The site on this target, a DUF4948 domain-containing protein from Porphyromonadaceae, asked a binder to satisfy several kinds of chemistry at once. Its strands carried aromatic and small side chains as well as a cluster of carboxylates, while a flanking helix presented a lysine. A partner had to cover the nonpolar surface without leaving charged groups buried and unpaired.

Target sequence: MRQPLVLLFLLFFTSCWGATSKDQPSDQETIEHFKQHKELFDRIKDLALVTSEYKSDRMIQELLKEADCKSIAVYDGMVFITYFSGGTVLSSTDLEYVYMHPFQEVYGDTIPQSHTLREEYYKDRNSDAKMKSLGDGWYIRLLIE

The starting design was a 63-residue helical minibinder that met the site with its first two helices.

Starting sequence: MSEREKKFNRQFDFLFTNFIEGAQIGDVDDASKWYRRIVKLLRKYGMKDEDIGEFMLREIEAL

Backbone model:
Amino acid sequence: MRQPLVLLFLLFFTSCWGATSKDQPSDQETIEHFKQHKELFDRIKDLALVTSEYKSDRMIQELLKEADCKSIAVYDGMVFITYFSGGTVLSSTDLEYVYMHPFQEVYGDTIPQSHTLREEYYKDRNSDAKMKSLGDGWYIRLLIE
Amino acid sequence: MSEREKKFNRQFDFLFTNFIEGAQIGDVDDASKWYRRIVKLLRKYGMKDEDIGEFMLREIEAL
């Protein structure tokens, strides 16, 4: 039976390829991580908003490492902190913590807390990002490119 | 200017600013992330893949 062997061979290749990608945290894991480090995220936000060379600042980089986060971006009073980034050269999945006050829907759509970011992202093929509120101007933000 | 154009300009400026900042500090992974987001935006607004490289070069040169 050549079809079953071909399928097993293809599953092997997809398993090997999948084994190089890191697992995306669940929404709840992402939310819980923020709650456990809330003061750290607030400190990173406050420093980044007043630091001109924030991407290379040693203190901010040390705080990002303590928060188990990869990178930071600041734009128009908003702060985007990358928590998870995974995928291939051609496509990646990013989970970010975003400080955005007031909220601006041009940067993404909020979804109900009971819904799943990944499921809602794929329902809307033209979606820029899907978000959940964490309170105090903070959000988790999912982006797939 | 239409609302569609205003939205594009806001989104592009956000992504392009962060792409340039990542590139300036030599963070290839960060710059690549922002570049991929720009490509997604340009495709969403109808730009052909063959035109994206030249468009981005013009934007970089205009800095």

All structures and outcomes here were computed by a model, and none was measured. Each mutant was compared with the parent sequence, meaning the best design up to that point. Edits always refer to the binder.

## Mutant 1: K33M

K33, on helix 2, hydrogen-bonded to target S71 and T82 and packed against D94. With methionine there, predicted affinity rose, and the edit was carried forward. M33 kept only the packing, while binder D30 picked up the bond to S71 and binder R36 formed a salt bridge with target E145. Methionine probably filled the space without the cost of stripping water from a charged group.

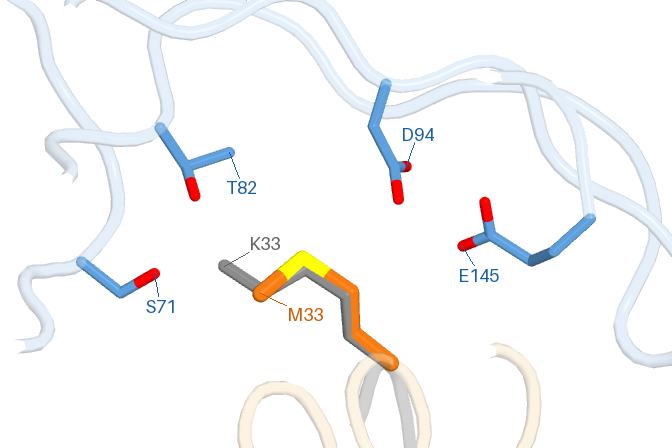
K33M near target S71, T82, D94 and E145, with the old binder laid onto the new pose (old side chain gray, new one orange, target residues blue). In every panel, a dashed line is a polar contact in that particular model; the text goes by what most predictions agree on, which may be fewer bonds.

## Mutant 2: R37H+L63R

R37, on helix 2, formed salt bridges with target D94 and E96 and packed on L143, close to the like-charged R141. The terminal L63 only grazed the target. The mutant was far less likely to bind, by the model. H37 hydrogen-bonded to target D94 and E145 but made no salt bridge, and R63 found no steady contact. Losing a positive charge among the carboxylates was the likelier cause, though the edits were not separated.

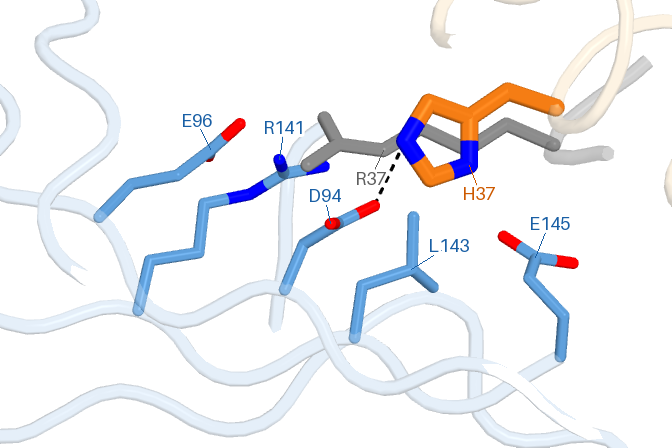
R37H among target D94, E96, R141, L143 and E145.

## Mutant 3: I25R

I25, on helix 1, rested against target K55. Arginine was predicted to weaken binding severely. R25 still packed there but brought its charge close to the lysine's, and binder E21 and D30 lost their hydrogen bonds to target Y54 and S71. Repulsion probably unsettled this end of the interface.

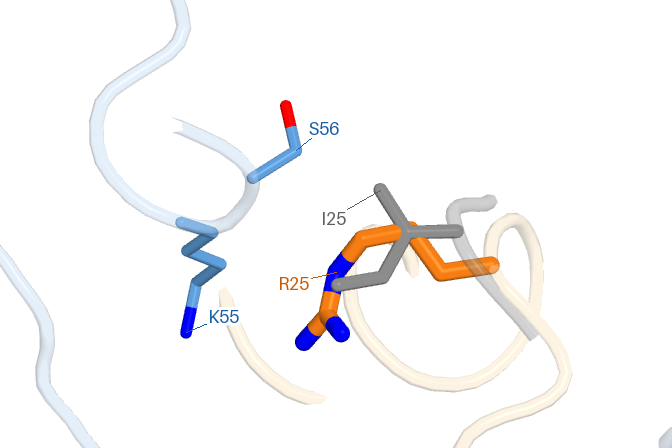
I25R beside target K55 and S56.

## Mutant 4: D30Y

D30, on helix 2, made a salt bridge with target K55 and a hydrogen bond to S71. Predicted affinity fell steeply with tyrosine. Y30 packed on both residues and hydrogen-bonded to K55 and the I72 backbone, but binder I25 lost its packing and R36 its salt bridge. The ring may have been too bulky to fit without displacing other contacts.

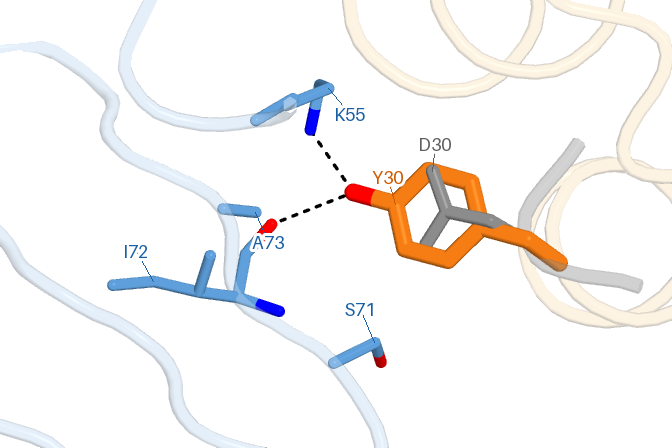
D30Y with target K55, S71, I72 and A73.

## Mutant 5: I25A+S32I

I25 packed on target K55, and S32, on helix 2, lay at the edge of contact with target F12. Predicted affinity was lower. A25 still reached K55, I32 held no lasting contact, and binder R36 lost its bridge to target E145. Alanine may have covered the lysine's aliphatic stem less well, but either edit could have been responsible.

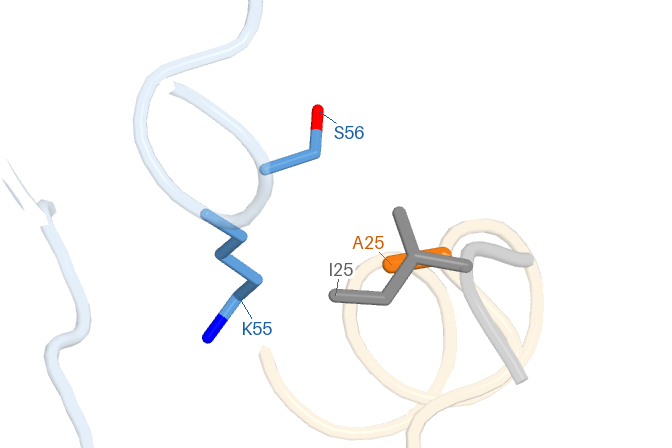
I25A next to target K55 and S56.

## Mutant 6: N18Y+I60D

N18, on helix 1, loosely faced target Y54, K55 and the strand from A73 to Y75. I60, on helix 3, packed against target L5 and F9. The pair was predicted to weaken binding greatly, and the model could not place the binder with confidence. Crowding by tyrosine and a charge at a hydrophobic position were both plausible causes, but no reliable contacts distinguished them.

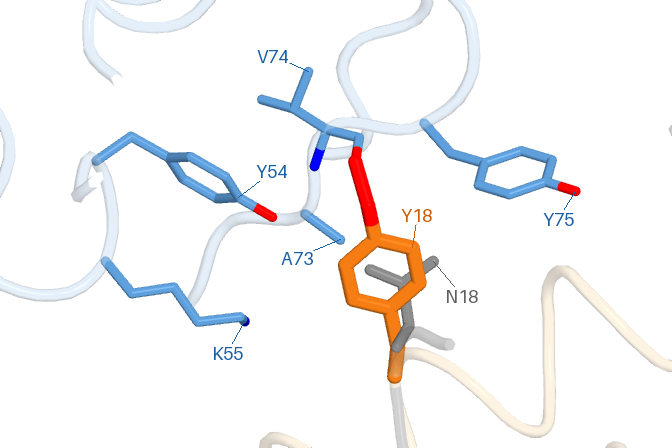
N18Y near target Y54, K55, A73, V74 and Y75.

## Mutant 7: K7Y+G22S

Both positions lay on helix 1, where K7 packed on target V106 and G22 just brushed K55. Predicted affinity was higher, and both edits joined the parent sequence. Y7 kept the V106 packing and hydrogen-bonded to target D128, taking over from binder Q11, which lost both contacts. S22 stayed marginal, while binder N18 gained a bond to K55. Tyrosine seemed suited to bridging a nonpolar side chain and a carboxylate, though serine may also have helped by steadying the helix.

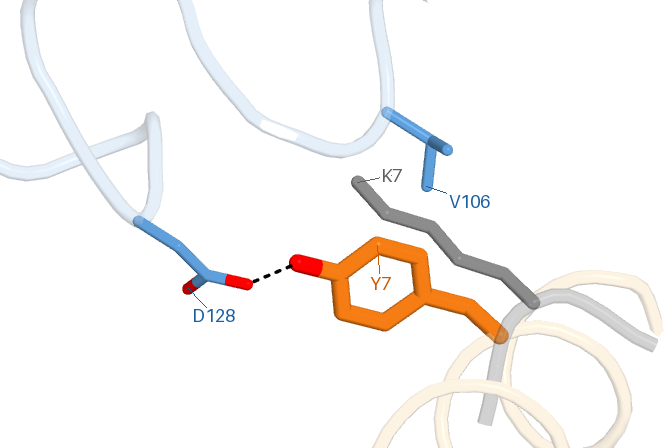
K7Y with target V106 and D128.

## Mutant 8: N18Q+L63A

N18 now hydrogen-bonded to target K55, and L63 skimmed target R2 and L5. The mutant was more likely to bind, by the model, and became the parent sequence. Q18 bonded to target Y54, K55 and the V74 backbone and packed on A73, although binder D30 lost its bridge to K55. A63 made no steady contact. Glutamine's extra methylene probably brought its amide within reach of new partners, but that edit was not tested alone.

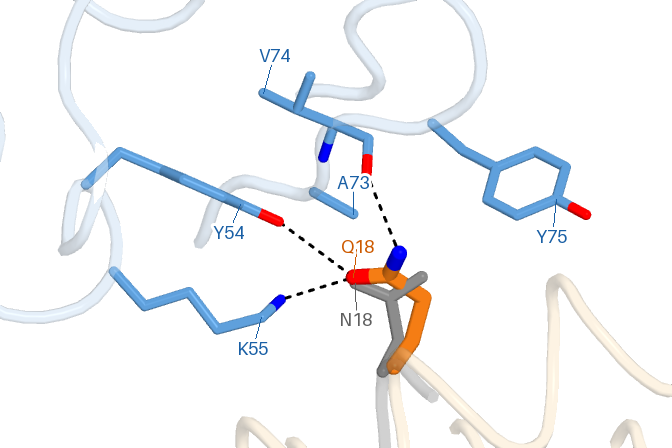
N18Q facing target Y54, K55, A73, V74 and Y75.

## Mutant 9: R36K

R36, on helix 2, hydrogen-bonded to target S92 and both packed and paired with E145. Lysine left predicted affinity essentially unchanged, so the parent sequence stayed. K36 hardly reached either partner, while binder D30 regained its bridge to K55. The arginine's contacts were apparently dispensable, at least with the positive charge preserved.

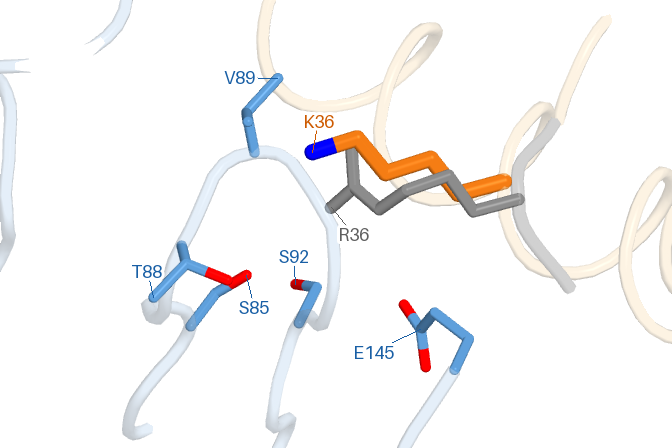
R36K near target S85, V89, S92 and E145.

## Mutant 10: Q11F+M33N

Q11, on helix 1, had only slight contact with target V106 and Y107, and M33 packed on target D94. Predicted affinity was much lower. F11 packed on target Y107 and D128, but N33 lost D94, and binder R36 let go of S92 and E145. A short polar residue probably failed to fill the space methionine had occupied, although F11 could have shared the blame.

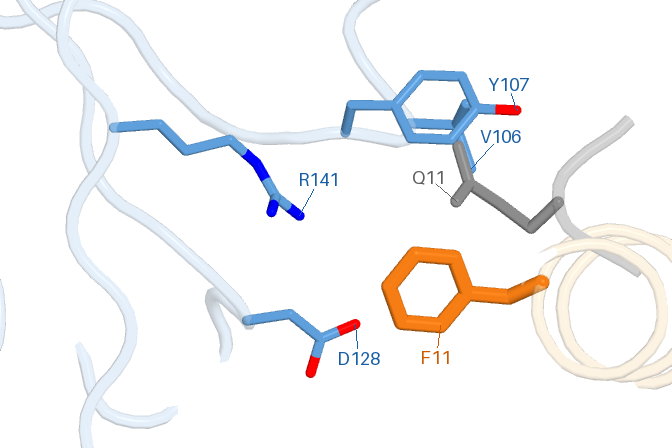
Q11F among target V106, Y107, D128 and R141.

## Mutant 11: D30H

D30 hydrogen-bonded to target S71 and packed against it. Histidine made the design much less likely to bind, by the model. H30 kept those contacts and added packing on target K70, while the salt bridge to E145 passed from binder R36 to R37. These changes did not readily explain so large a drop. Like tyrosine, however, histidine replaced a small anion near target K55 with a ring, so size or charge may have mattered.

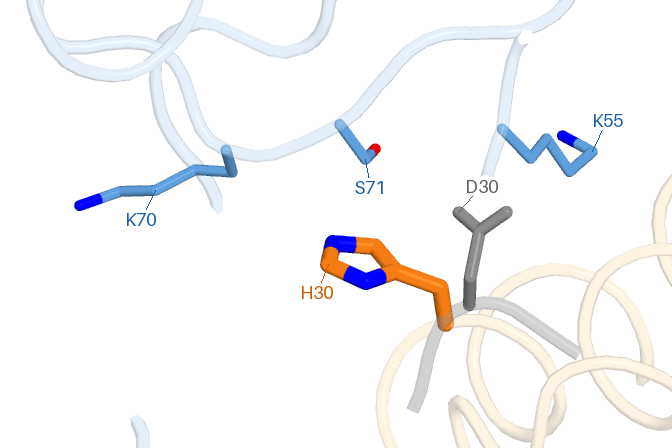
D30H beside target K55, K70 and S71.

## Mutant 12: F14W+E21R

On helix 1, F14 sat against the target aromatics Y75, F80 and Y107, and E21 hydrogen-bonded to target Y54 and packed on K55. Predicted affinity fell. W14 kept the same partners, but binder D13 stopped packing on Y75, and R21 lost the Y54 bond. The larger ring or the added positive charge near K55 could each have contributed.

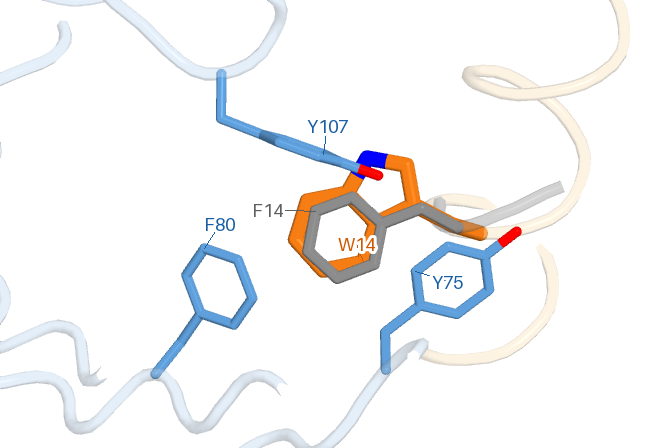
F14W against target Y75, F80 and Y107.

## Mutant 13: E21I+R36N

E21 contacted target Y54 and K55, while R36 held target S92 and E145. Together these edits were predicted to weaken binding. I21 retained only the K55 packing, and N36 scarcely met the target. Since lysine at 36 had lost the same contacts at no evident cost, the missing charge or the change at 21 seemed a better explanation.

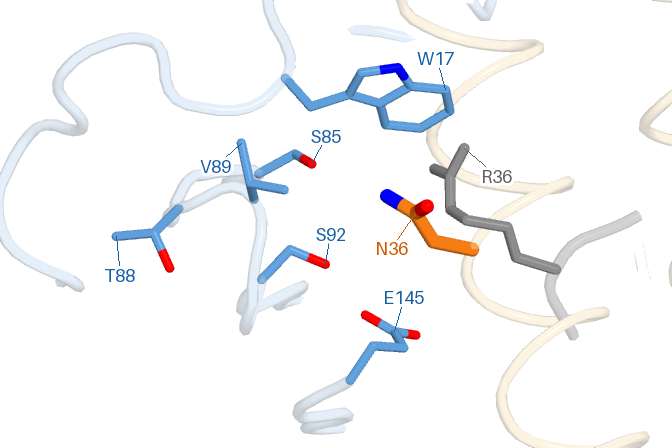
R36N near target S85, V89, S92 and E145.

## Mutant 14: R10Q+Q18R

R10, on helix 1, had little contact with the target in this parent sequence, whereas Q18 engaged target Y54, K55, A73 and V74. Predicted affinity held about level, and neither edit was kept. Q10 hydrogen-bonded to target Y107. R18 preserved the bonds to Y54 and the V74 backbone and packed on Y75, giving up K55 and A73. Gains and losses may have cancelled.

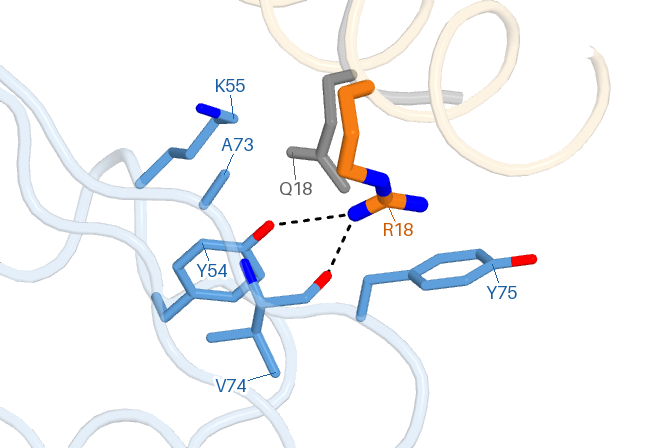
Q18R with target Y54, K55, A73, V74 and Y75.

## Mutant 15: F14W+Q18R

F14 packed on target Y75, F80 and Y107, a helical turn from Q18 and its bonds to target Y54, K55 and V74. Predicted affinity fell sharply. W14 lost Y107, R18 made only glancing contact, and binder D13 came away from Y75. Because R18 had held its place alongside phenylalanine, the two enlarged side chains probably competed for room around Y75.

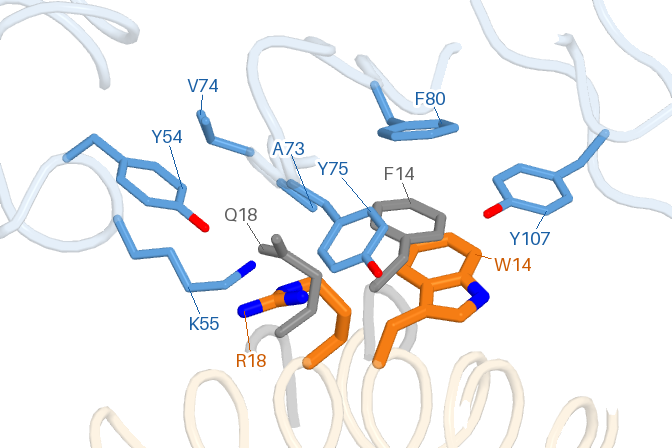
F14W+Q18R with target Y54, K55, Y75, F80 and Y107.

## Mutant 16: R36G+K40M

R36 contacted target S92 and E145. K40, a turn further along helix 2, hydrogen-bonded to target Y121 and the I144 backbone and packed on E145. Predicted affinity was far lower. G36 offered almost no contact, M40 kept only the packing, and binder F14 lost target Y107. Removing both charges near E145 was probably costly, and glycine may have loosened the helix.

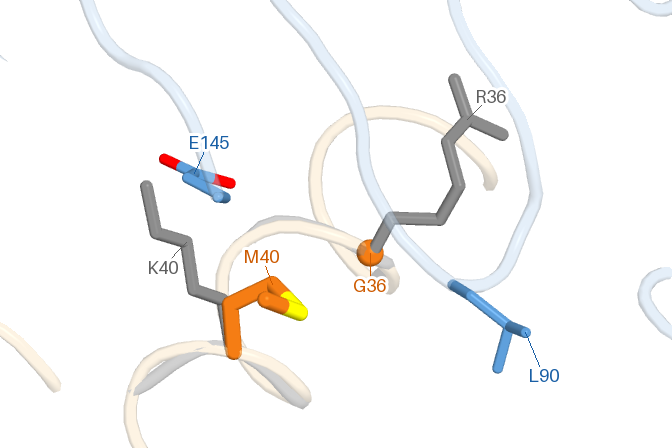
R36G+K40M near target L90 and E145, with the old binder laid onto the new pose.

## Mutant 17: F14W+K44E

F14 lay on the target's aromatic patch, and K44, on helix 2, formed a salt bridge with target D128. The mutant was less likely to bind, by the model. E44 now faced D128 with a like charge. W14 kept its aromatic partners, but binder D13 lost its packing on Y75 and Q18 its bond to Y54. Repulsion was a reasonable explanation, though tryptophan had also featured in both earlier losses involving position 14.

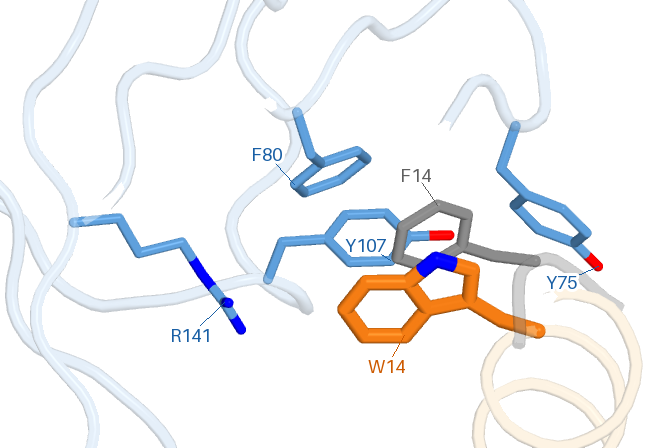
F14W with target Y75, F80, Y107 and R141.

## Mutant 18: Q18S+R36F

Q18 linked target Y54, K55, A73 and V74, and R36 reached target S92 and E145. Predicted affinity declined. S18 kept only the bond to K55, and F36 packed on target V89 instead. Serine was probably too short to span the site, but the charge lost at 36 may have counted too.

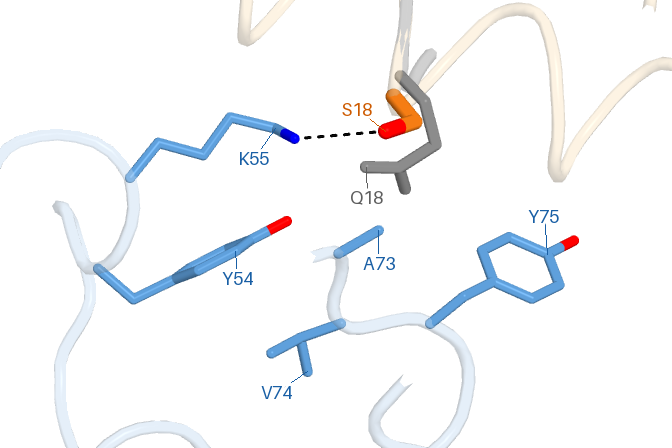
Q18S facing target Y54, K55, A73, V74 and Y75.

## Mutant 19: E21P

E21 hydrogen-bonded to target Y54 and leaned on K55. Proline made no appreciable difference to predicted affinity and was not adopted. P21 kept the packing but lost the bond, while binder R10 engaged target D76 and Y107 and binder S22 bonded to K55. These gains may have compensated, though the contacts did not explain why the helix tolerated proline.

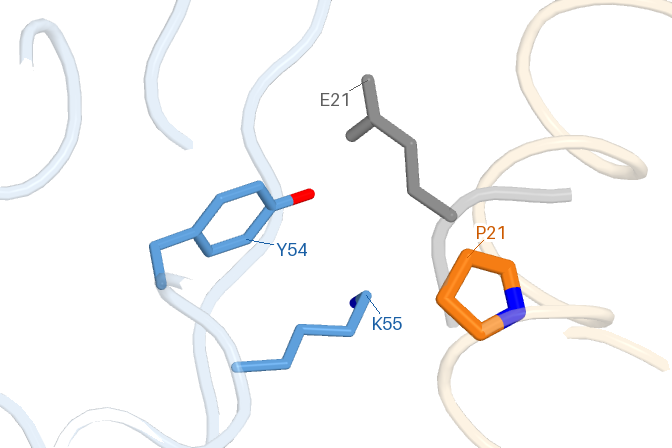
E21P beside target Y54 and K55.

## The final design

Mutant 8 was the best overall, carrying K7Y+N18Q+G22S+K33M+L63A. Its interface was modelled with confidence, and its predicted affinity was far higher than that of the starting design.

Final sequence: MSEREKYFNRQFDFLFTQFIESAQIGDVDDASMWYRRIVKLLRKYGMKDEDIGEFMLREIEAA

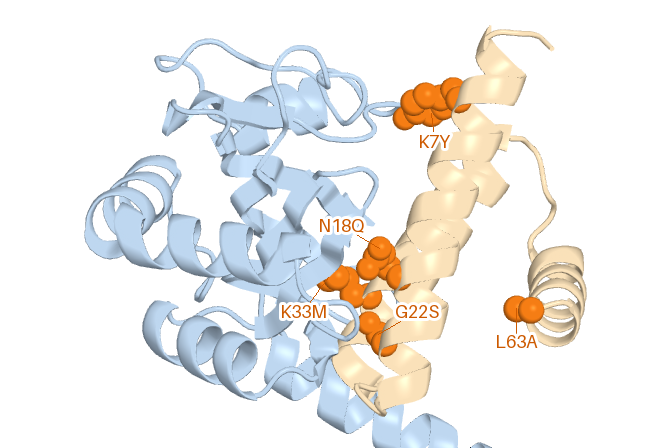
The final complex, with the target pale blue, the binder pale orange and side chains that differ from the start shown as orange spheres.

## What this target wanted from a binder

On helix 1, the predictions favored tyrosine at 7 to span target V106 and D128, phenylalanine at 14 against Y75, F80 and Y107, and glutamine at 18 to reach Y54, K55 and the V74 backbone. Each preference rested on paired edits. Binder D13 on target Y75 and a nonpolar I25 on K55 completed this face, while the hydrogen bond from 21 appeared replaceable.

On helix 2, they favored a small acidic residue at 30 by target S71 and methionine at 33 against D94, both supported by single edits. Binder W34 covered target A73 but was never varied. Beyond it, the model preferred positive side chains: R37 for target D94 and E96, arginine or lysine at 36 and K40 near E145, and K44 for D128.

The clearest things to avoid were arginine at 25, beside target K55, and rings at 30. Tryptophan at 14, a short polar residue at 33 and loss of positive charge along helix 2 also accompanied lower predicted affinity, though always alongside another edit.